The target is the transcriptional regulator MntR from Akkermansiaceae.

Target sequence: MSTPFTRLSRSAEDYLEAIGHLCRESGKAQVSDVAAMLNVKKPSVTAAVHQLAEEGLITYRRYAPIELTERGKQYADRVIQSHRILQRFLVEIAGLTPERAEIAACSMEHILTFEEIDDMGARLEQQS

Starting minibinder sequence: PSSSFSEEERSFLRLLAAIVDKLAEAIEARRAEAEEEEEESEEDEAELEELAWLYRIFSRAFRRELEEMERRAQ

All structures and binding effects described here were computed, not measured.

## Step 1: positions 19 and 50

Together, p.Ile19Leu and p.Glu50Asp lowered predicted affinity relative to the starting design. Both are conservative mutations, moving a branch in the binder's first helix and shortening an acidic side chain in its second. Neither design could be placed reliably on the target, so contacts cannot explain the difference.

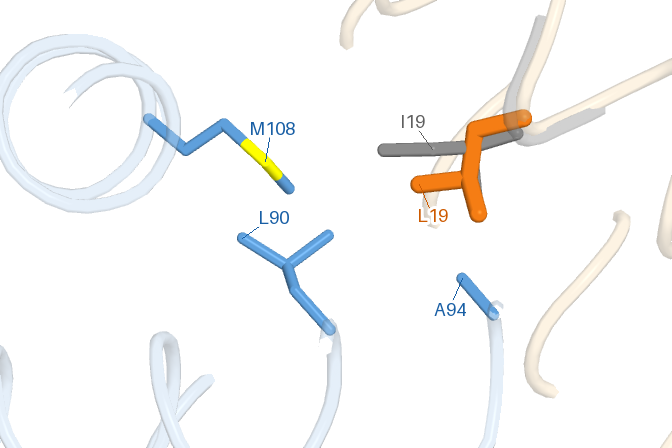
The p.Ile19Leu site near target Leu90, Ala94 and Met108, with the old binder laid onto the new pose, the old side chain gray, the new one orange and target residues blue. In every panel, a dashed line is a polar contact in that particular model; only those that persist from model to model count as bonds in the text.

## Step 2: position 22

The mutation p.Lys22Arg gave a predicted gain. The binder now had a well-defined placement, in which Arg22, in the first helix, lay against target Leu112 and Glu116 and formed a salt bridge with the latter. Arginine keeps lysine's charge but reaches farther and offers more hydrogen-bond donors, which may have helped here. This became the best design so far.

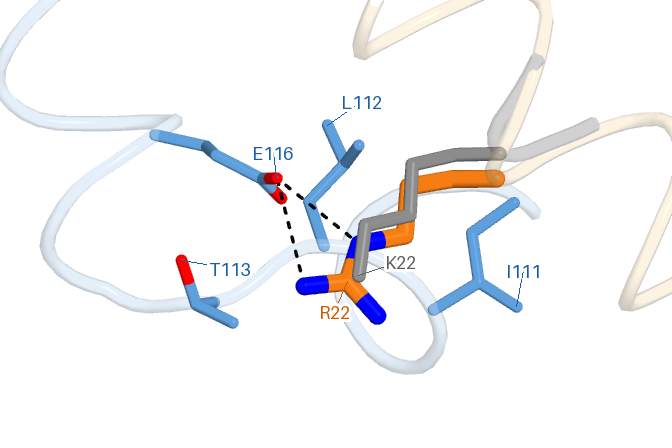
The p.Lys22Arg mutation beside target Ile111, Leu112, Thr113 and Glu116.

## Step 3: positions 8 and 51

The calculation disfavored p.Glu8Gln combined with p.Leu51Phe. Binder Glu8 had rested against target Gln126, while Leu51, in the second helix, only grazed Ser107 and Ile111. The variant's placement was uncertain. A rigid aromatic ring might fit poorly at 51, but this step alone could not separate the mutations.

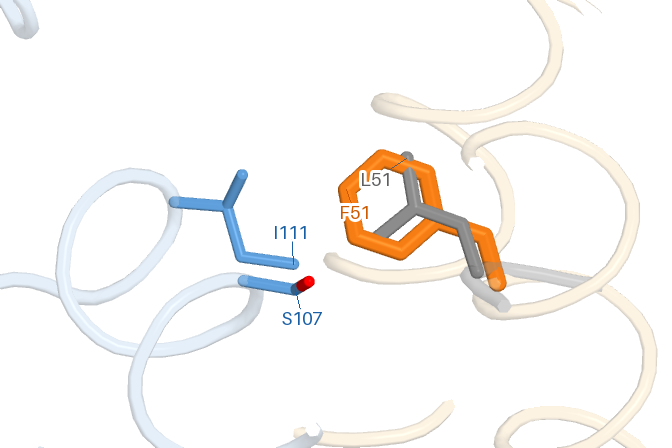
The p.Leu51Phe mutation with target Ser107 and Ile111.

## Step 4: position 26

Predicted affinity fell sharply with p.Ala26Val. Ala26, in the binder's first helix, had sat against target Ile111, and with valine no dependable binding mode emerged. The helix probably passes too close to Ile111 to admit a branched side chain, and valine is also a poorer helix former.

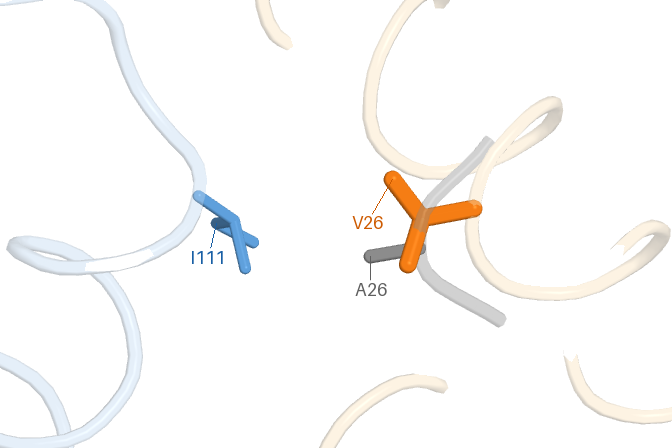
The p.Ala26Val mutation next to target Ile111.

## Step 5: positions 23 and 54

A large predicted loss followed p.Leu23Arg with p.Leu54Ile. Binder Leu23 had contacted target Ile111, and Leu54 had covered Ala104 and Met108. The variant could not be positioned with confidence. Placing a charge against a hydrophobic residue, or moving a branch closer to the backbone, could each have spoiled the fit.

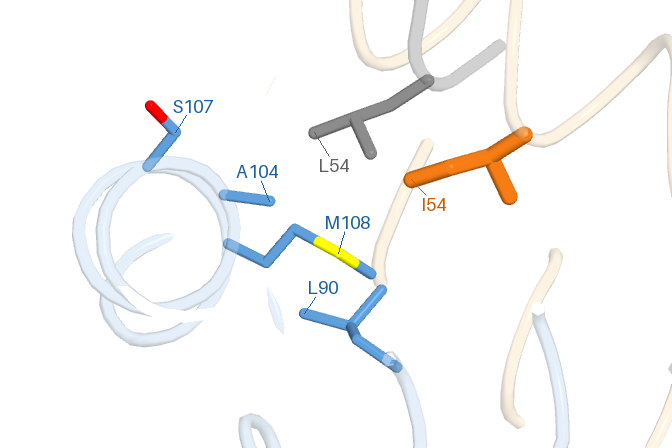
The p.Leu54Ile site near target Ala104, Ser107 and Met108, with the variant laid onto the earlier design's pose.

## Step 6: positions 15 and 30

The pair p.Leu15Lys and p.Arg30Leu was computed to be strongly unfavorable. Binder Leu15 had nestled among target Phe89, Asp119 and Met120, while Arg30 lay near the similarly charged target Arg10. The variant had no trustworthy placement. Any relief of repulsion at 30 may have been outweighed by putting lysine against nonpolar side chains, although neither mutation was tested alone.

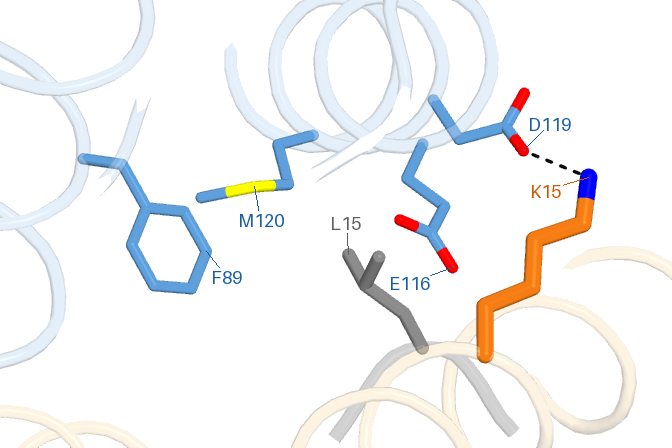
The p.Leu15Lys mutation among target Phe89, Glu116, Asp119 and Met120.

## Step 7: position 50

With p.Glu50Gly, predicted affinity was much lower. Binder Glu50 had formed a salt bridge with target Arg100, and the variant's binding mode was unresolved. Glycine removes that pairing, but it also leaves no side chain for packing and tends to destabilize helices, so the loss need not reflect charge.

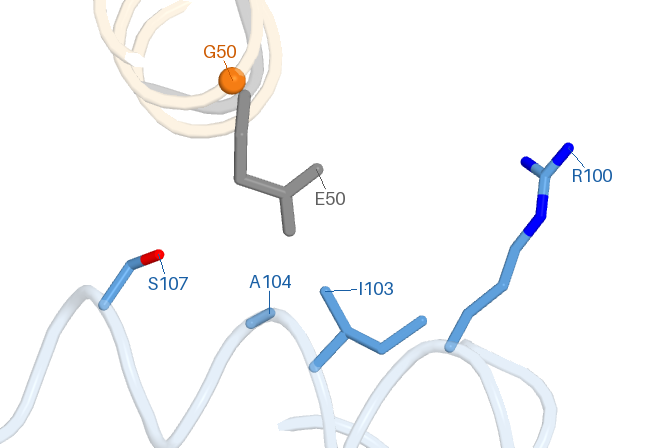
The p.Glu50Gly mutation near target Arg100, Ile103, Ala104 and Ser107.

## Step 8: position 8

On its own, p.Glu8Gln left predicted affinity essentially unchanged. Binder Glu8 had leaned on target Gln126, whereas Gln8 only brushed it, so neither the charge nor the closer contact seemed to matter much. This pointed to p.Leu51Phe as the likelier cause of the loss in step 3. The best design so far kept Glu8.

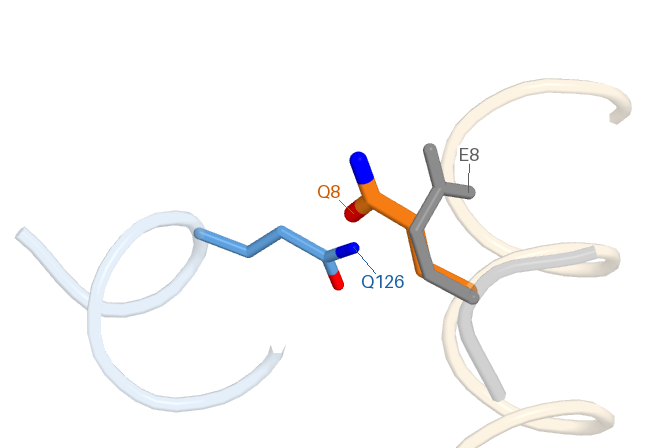
The p.Glu8Gln mutation beside target Gln126.

## Step 9: position 58

The mutation p.Phe58Leu produced a large predicted loss. Phe58, in the binder's second helix, had occupied a hydrophobic patch formed by target Phe89, Leu90 and Met108. With leucine, the complex could not be modelled reliably. Being nonpolar was apparently not enough, as the patch seems to need the size and flat face of the ring.

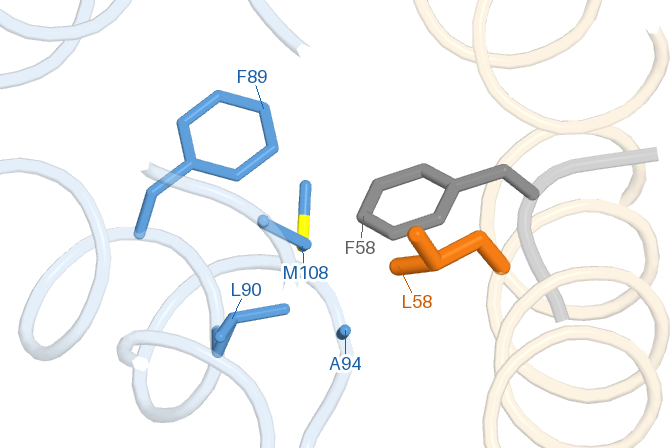
The p.Phe58Leu mutation with target Phe89, Leu90, Ala94 and Met108.

## Step 10: positions 53 and 56

Predicted affinity increased greatly with p.Trp53Ala and p.Arg56Pro, both in the second helix. Binder Trp53 had lain across target Leu96 and Arg100, whereas Ala53 made only slight contact with Arg100. Neither arginine nor proline at 56 engaged the target consistently. Elsewhere, binder Glu50 gained a contact with target Ser107, and Phe58 with Ala94.

Removing the bulky indole may have let the helix settle differently, or proline, which usually bends or disrupts a helix, may have reshaped it. The credit could not be divided, and both mutations entered the best design so far.

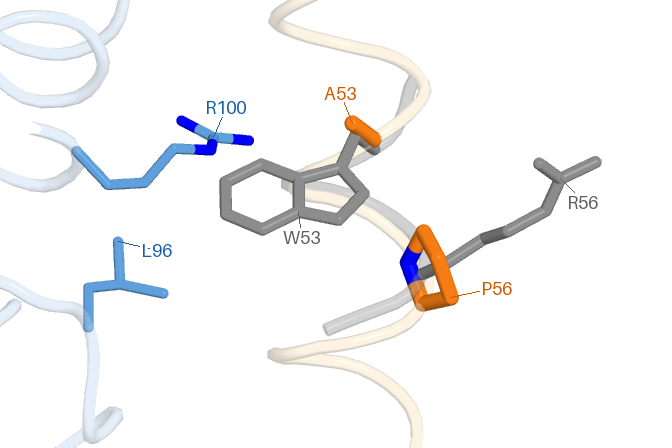
The p.Trp53Ala and p.Arg56Pro mutations with target Leu96 and Arg100.

## Step 11: positions 8 and 26

Combining p.Glu8Gln with p.Ala26Lys was heavily disfavored by the calculation. Binder Glu8 had touched target Gln126 and Ala26 had touched Ile111, but the variant had no clear placement. Since p.Glu8Gln was neutral in an earlier background, lysine was the main suspect. Like valine, it may have been too large for the space against Ile111.

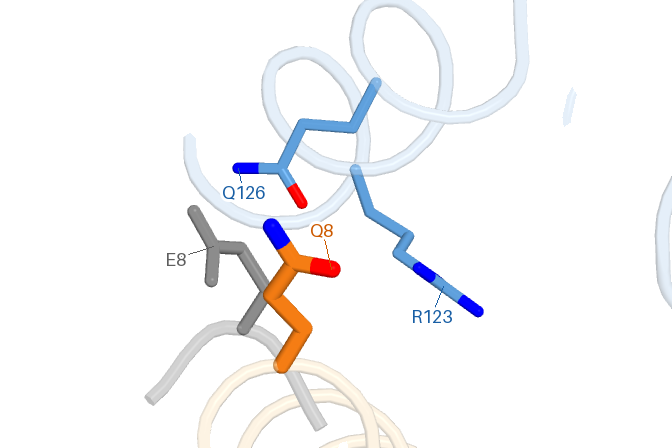
The p.Glu8Gln mutation near target Arg123 and Gln126.

## Step 12: positions 8 and 54

For p.Glu8Ser with p.Leu54Arg, predicted affinity decreased steeply. The modelled contacts of binder Glu8 with target Gln126, and of Leu54 with Ala104 and Met108, gave way to an uncertain arrangement. Arginine at 54 was the more plausible cause, because burying a charge against nonpolar residues is costly, but it was not isolated.

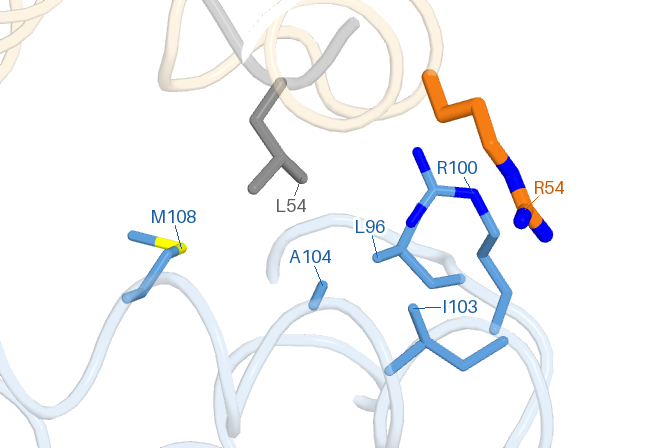
The p.Leu54Arg site near target Arg100, Ala104 and Met108, with the variant laid onto the earlier design's pose.

## Step 13: positions 23 and 26

The mutations p.Leu23Val and p.Ala26Asn brought a large predicted loss. Both original binder residues had met target Ile111, and the variant could not be docked convincingly. Valine shortens the reach at 23, while asparagine adds bulk and polarity at 26. Either could matter, and the result again fitted a tight space at 26.

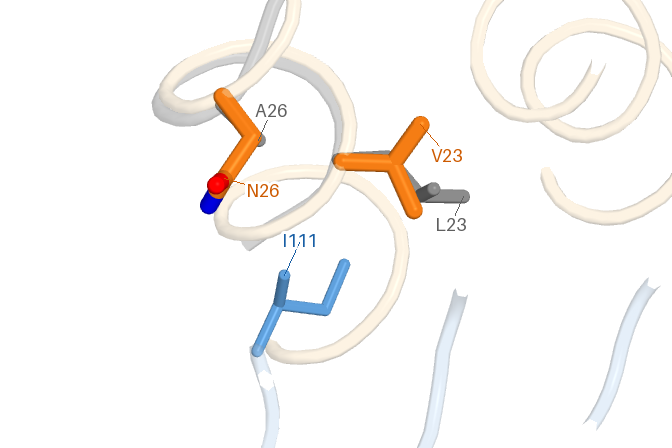
The p.Leu23Val and p.Ala26Asn mutations around target Ile111.

## Step 14: positions 19 and 22

Predicted affinity was far lower after p.Ile19Tyr and p.Arg22Thr. Binder Ile19 had contacted target Phe89, and Arg22 had lain along Leu112 while pairing with Glu116. No reliable complex emerged. Tyrosine may crowd a nonpolar site, and threonine cannot form the salt bridge, so either could have contributed.

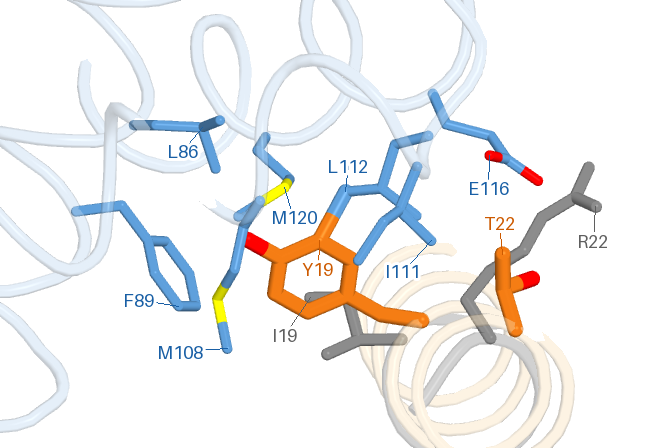
The p.Ile19Tyr and p.Arg22Thr mutations with target Phe89, Leu112, Glu116 and Met120.

## Step 15: positions 19 and 51

The calculation strongly disfavored p.Ile19Ser together with p.Leu51Val. Binder Ile19 had rested on target Phe89 and Leu51 on Ser107, and the variant's position was poorly defined. Both mutations shrink a hydrophobic side chain, and serine adds polarity. Lost packing is a reasonable inference, though its source was not resolved.

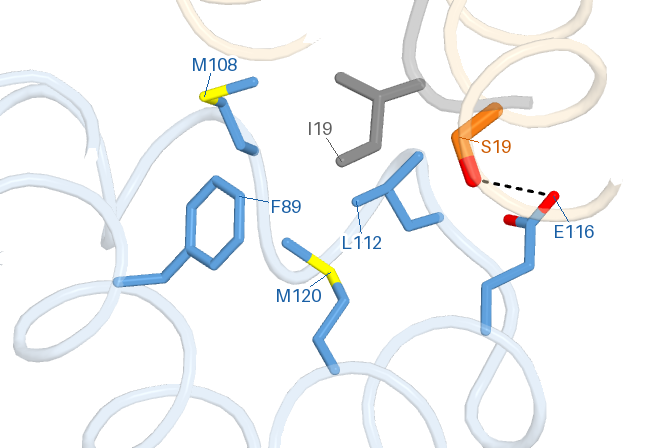
The p.Ile19Ser mutation near target Phe89, Met108, Leu112 and Met120.

## Step 16: position 22

By itself, p.Arg22Tyr was computed to be very unfavorable. Binder Arg22 had combined contact with target Leu112 and a salt bridge to Glu116, while the tyrosine variant lacked a dependable placement. Tyrosine offers bulk and a hydrogen-bond donor but no positive charge, suggesting that this site prefers a flexible, basic side chain.

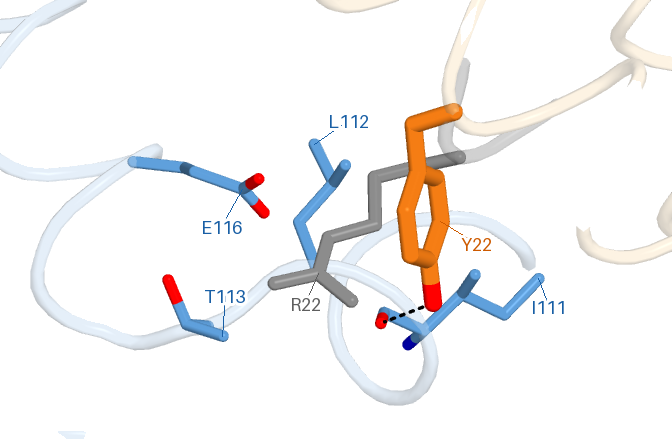
The p.Arg22Tyr mutation beside target Ile111, Leu112, Thr113 and Glu116.

## Step 17: positions 8 and 12

A large predicted loss came with p.Glu8Val and p.Phe12Pro. Binder Val8 did not maintain Glu8's contact with target Gln126. Phe12 had reached target Phe89, Ile93 and Arg123, but Pro12 retained only Arg123, and binder Phe58 also lost touch with Phe89. Removing the ring and placing proline in the first helix probably loosened the hydrophobic interface, although valine may have contributed.

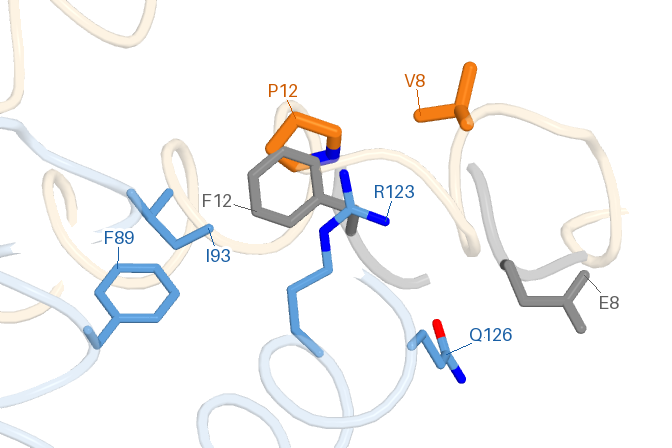
The p.Phe12Pro and p.Glu8Val mutations with target Phe89, Ile93, Arg123 and Gln126.

## Step 18: positions 22 and 50

Predicted affinity held about level with p.Arg22Lys and p.Glu50Val. Binder Lys22 kept the contact with target Leu112 and the salt bridge to Glu116. Val50 stayed against Ala104 but gave up Glu50's contact with Ser107 and its salt bridge to Arg100. Binder Glu47 gained contact with target Ser107 and Ile57 with Ala94, while Phe12 lost Ile93, Ile19 lost Phe89 and Phe58 lost Ala94.

The Arg100 salt bridge thus seemed dispensable, and lysine workable in this background, though opposing effects might have cancelled. Neither mutation was carried forward from this step.

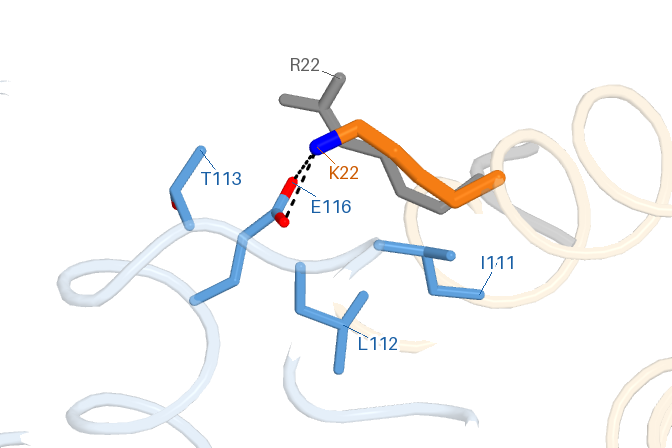
The p.Arg22Lys mutation beside target Ile111, Leu112, Thr113 and Glu116.

## Step 19: positions 50 and 61

Pairing p.Glu50Val with p.Ala61Leu increased predicted affinity. Binder Val50 met target Ile103, replacing Glu50's salt bridge with Arg100 and contacts with Ala104 and Ser107. Ala61 had made no consistent contact, but Leu61 reached target Ala94. In the first helix, Leu15 gained contact with target Glu116, while Phe12 lost Ile93 and both Leu15 and Ile19 lost Phe89.

The new nonpolar contacts along the second helix plausibly outweighed those losses, though neither mutation was isolated. Both were kept.

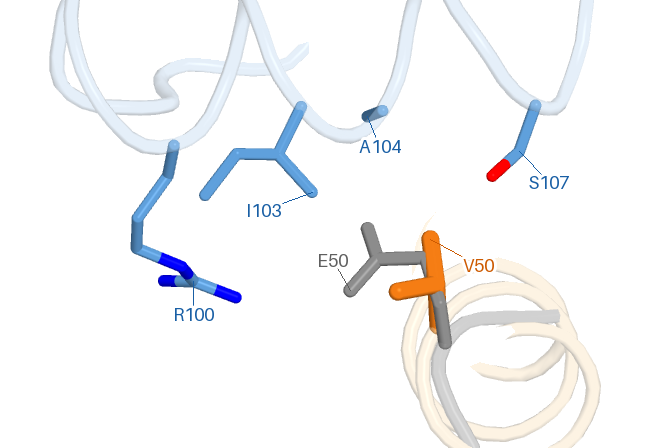
The p.Glu50Val mutation near target Arg100, Ile103, Ala104 and Ser107.

## What the predictions favor

The best design overall came from step 19 and carried p.Lys22Arg, p.Glu50Val, p.Trp53Ala, p.Arg56Pro and p.Ala61Leu. Its predicted affinity was far higher than that of the start, and its interface was modelled with confidence.

Final sequence: PSSSFSEEERSFLRLLAAIVDRLAEAIEARRAEAEEEEEESEEDEAELEVLAALYPIFSRLFRRELEEMERRAQ

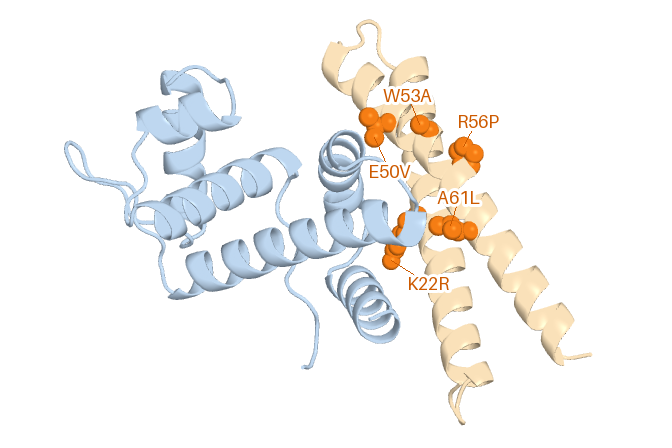
The final complex, with the target pale blue, the binder pale orange and side chains that differ from the start as orange spheres.

The predictions favor a largely hydrophobic face spread over both binder helices. On the first, Phe12 meets target Phe89 and Arg123, Leu15 and Ile19 meet Met120, and Leu23 and the small Ala26 meet Ile111. On the second, the aromatic Phe58 covers target Phe89, Leu90 and Met108, Leu54 lies against Ala104 and Met108, and the nonpolar Val50 and Leu61 reach Ile103 and Ala94, respectively.

Complementary charges accompany this packing. Binder position 22 favors a long basic side chain facing target Glu116, with arginine preferred early on and lysine tolerated later. In the final model, binder Glu47 pairs with target Arg10 and hydrogen-bonds to Ser107, though it was never mutated. Binder Arg30 remains near Arg10, a possible repulsion that was not tested alone. Alanine at 53 with proline at 56 is favored as a pair.

The clearest things to avoid, according to the calculations, are added bulk at 26, glycine at 50, leucine in place of Phe58 and tyrosine in place of the positive charge at 22. Paired mutations also argue, less directly, against charges at 15, 23 and 54, proline at 12, serine or tyrosine at 19, and phenylalanine at 51.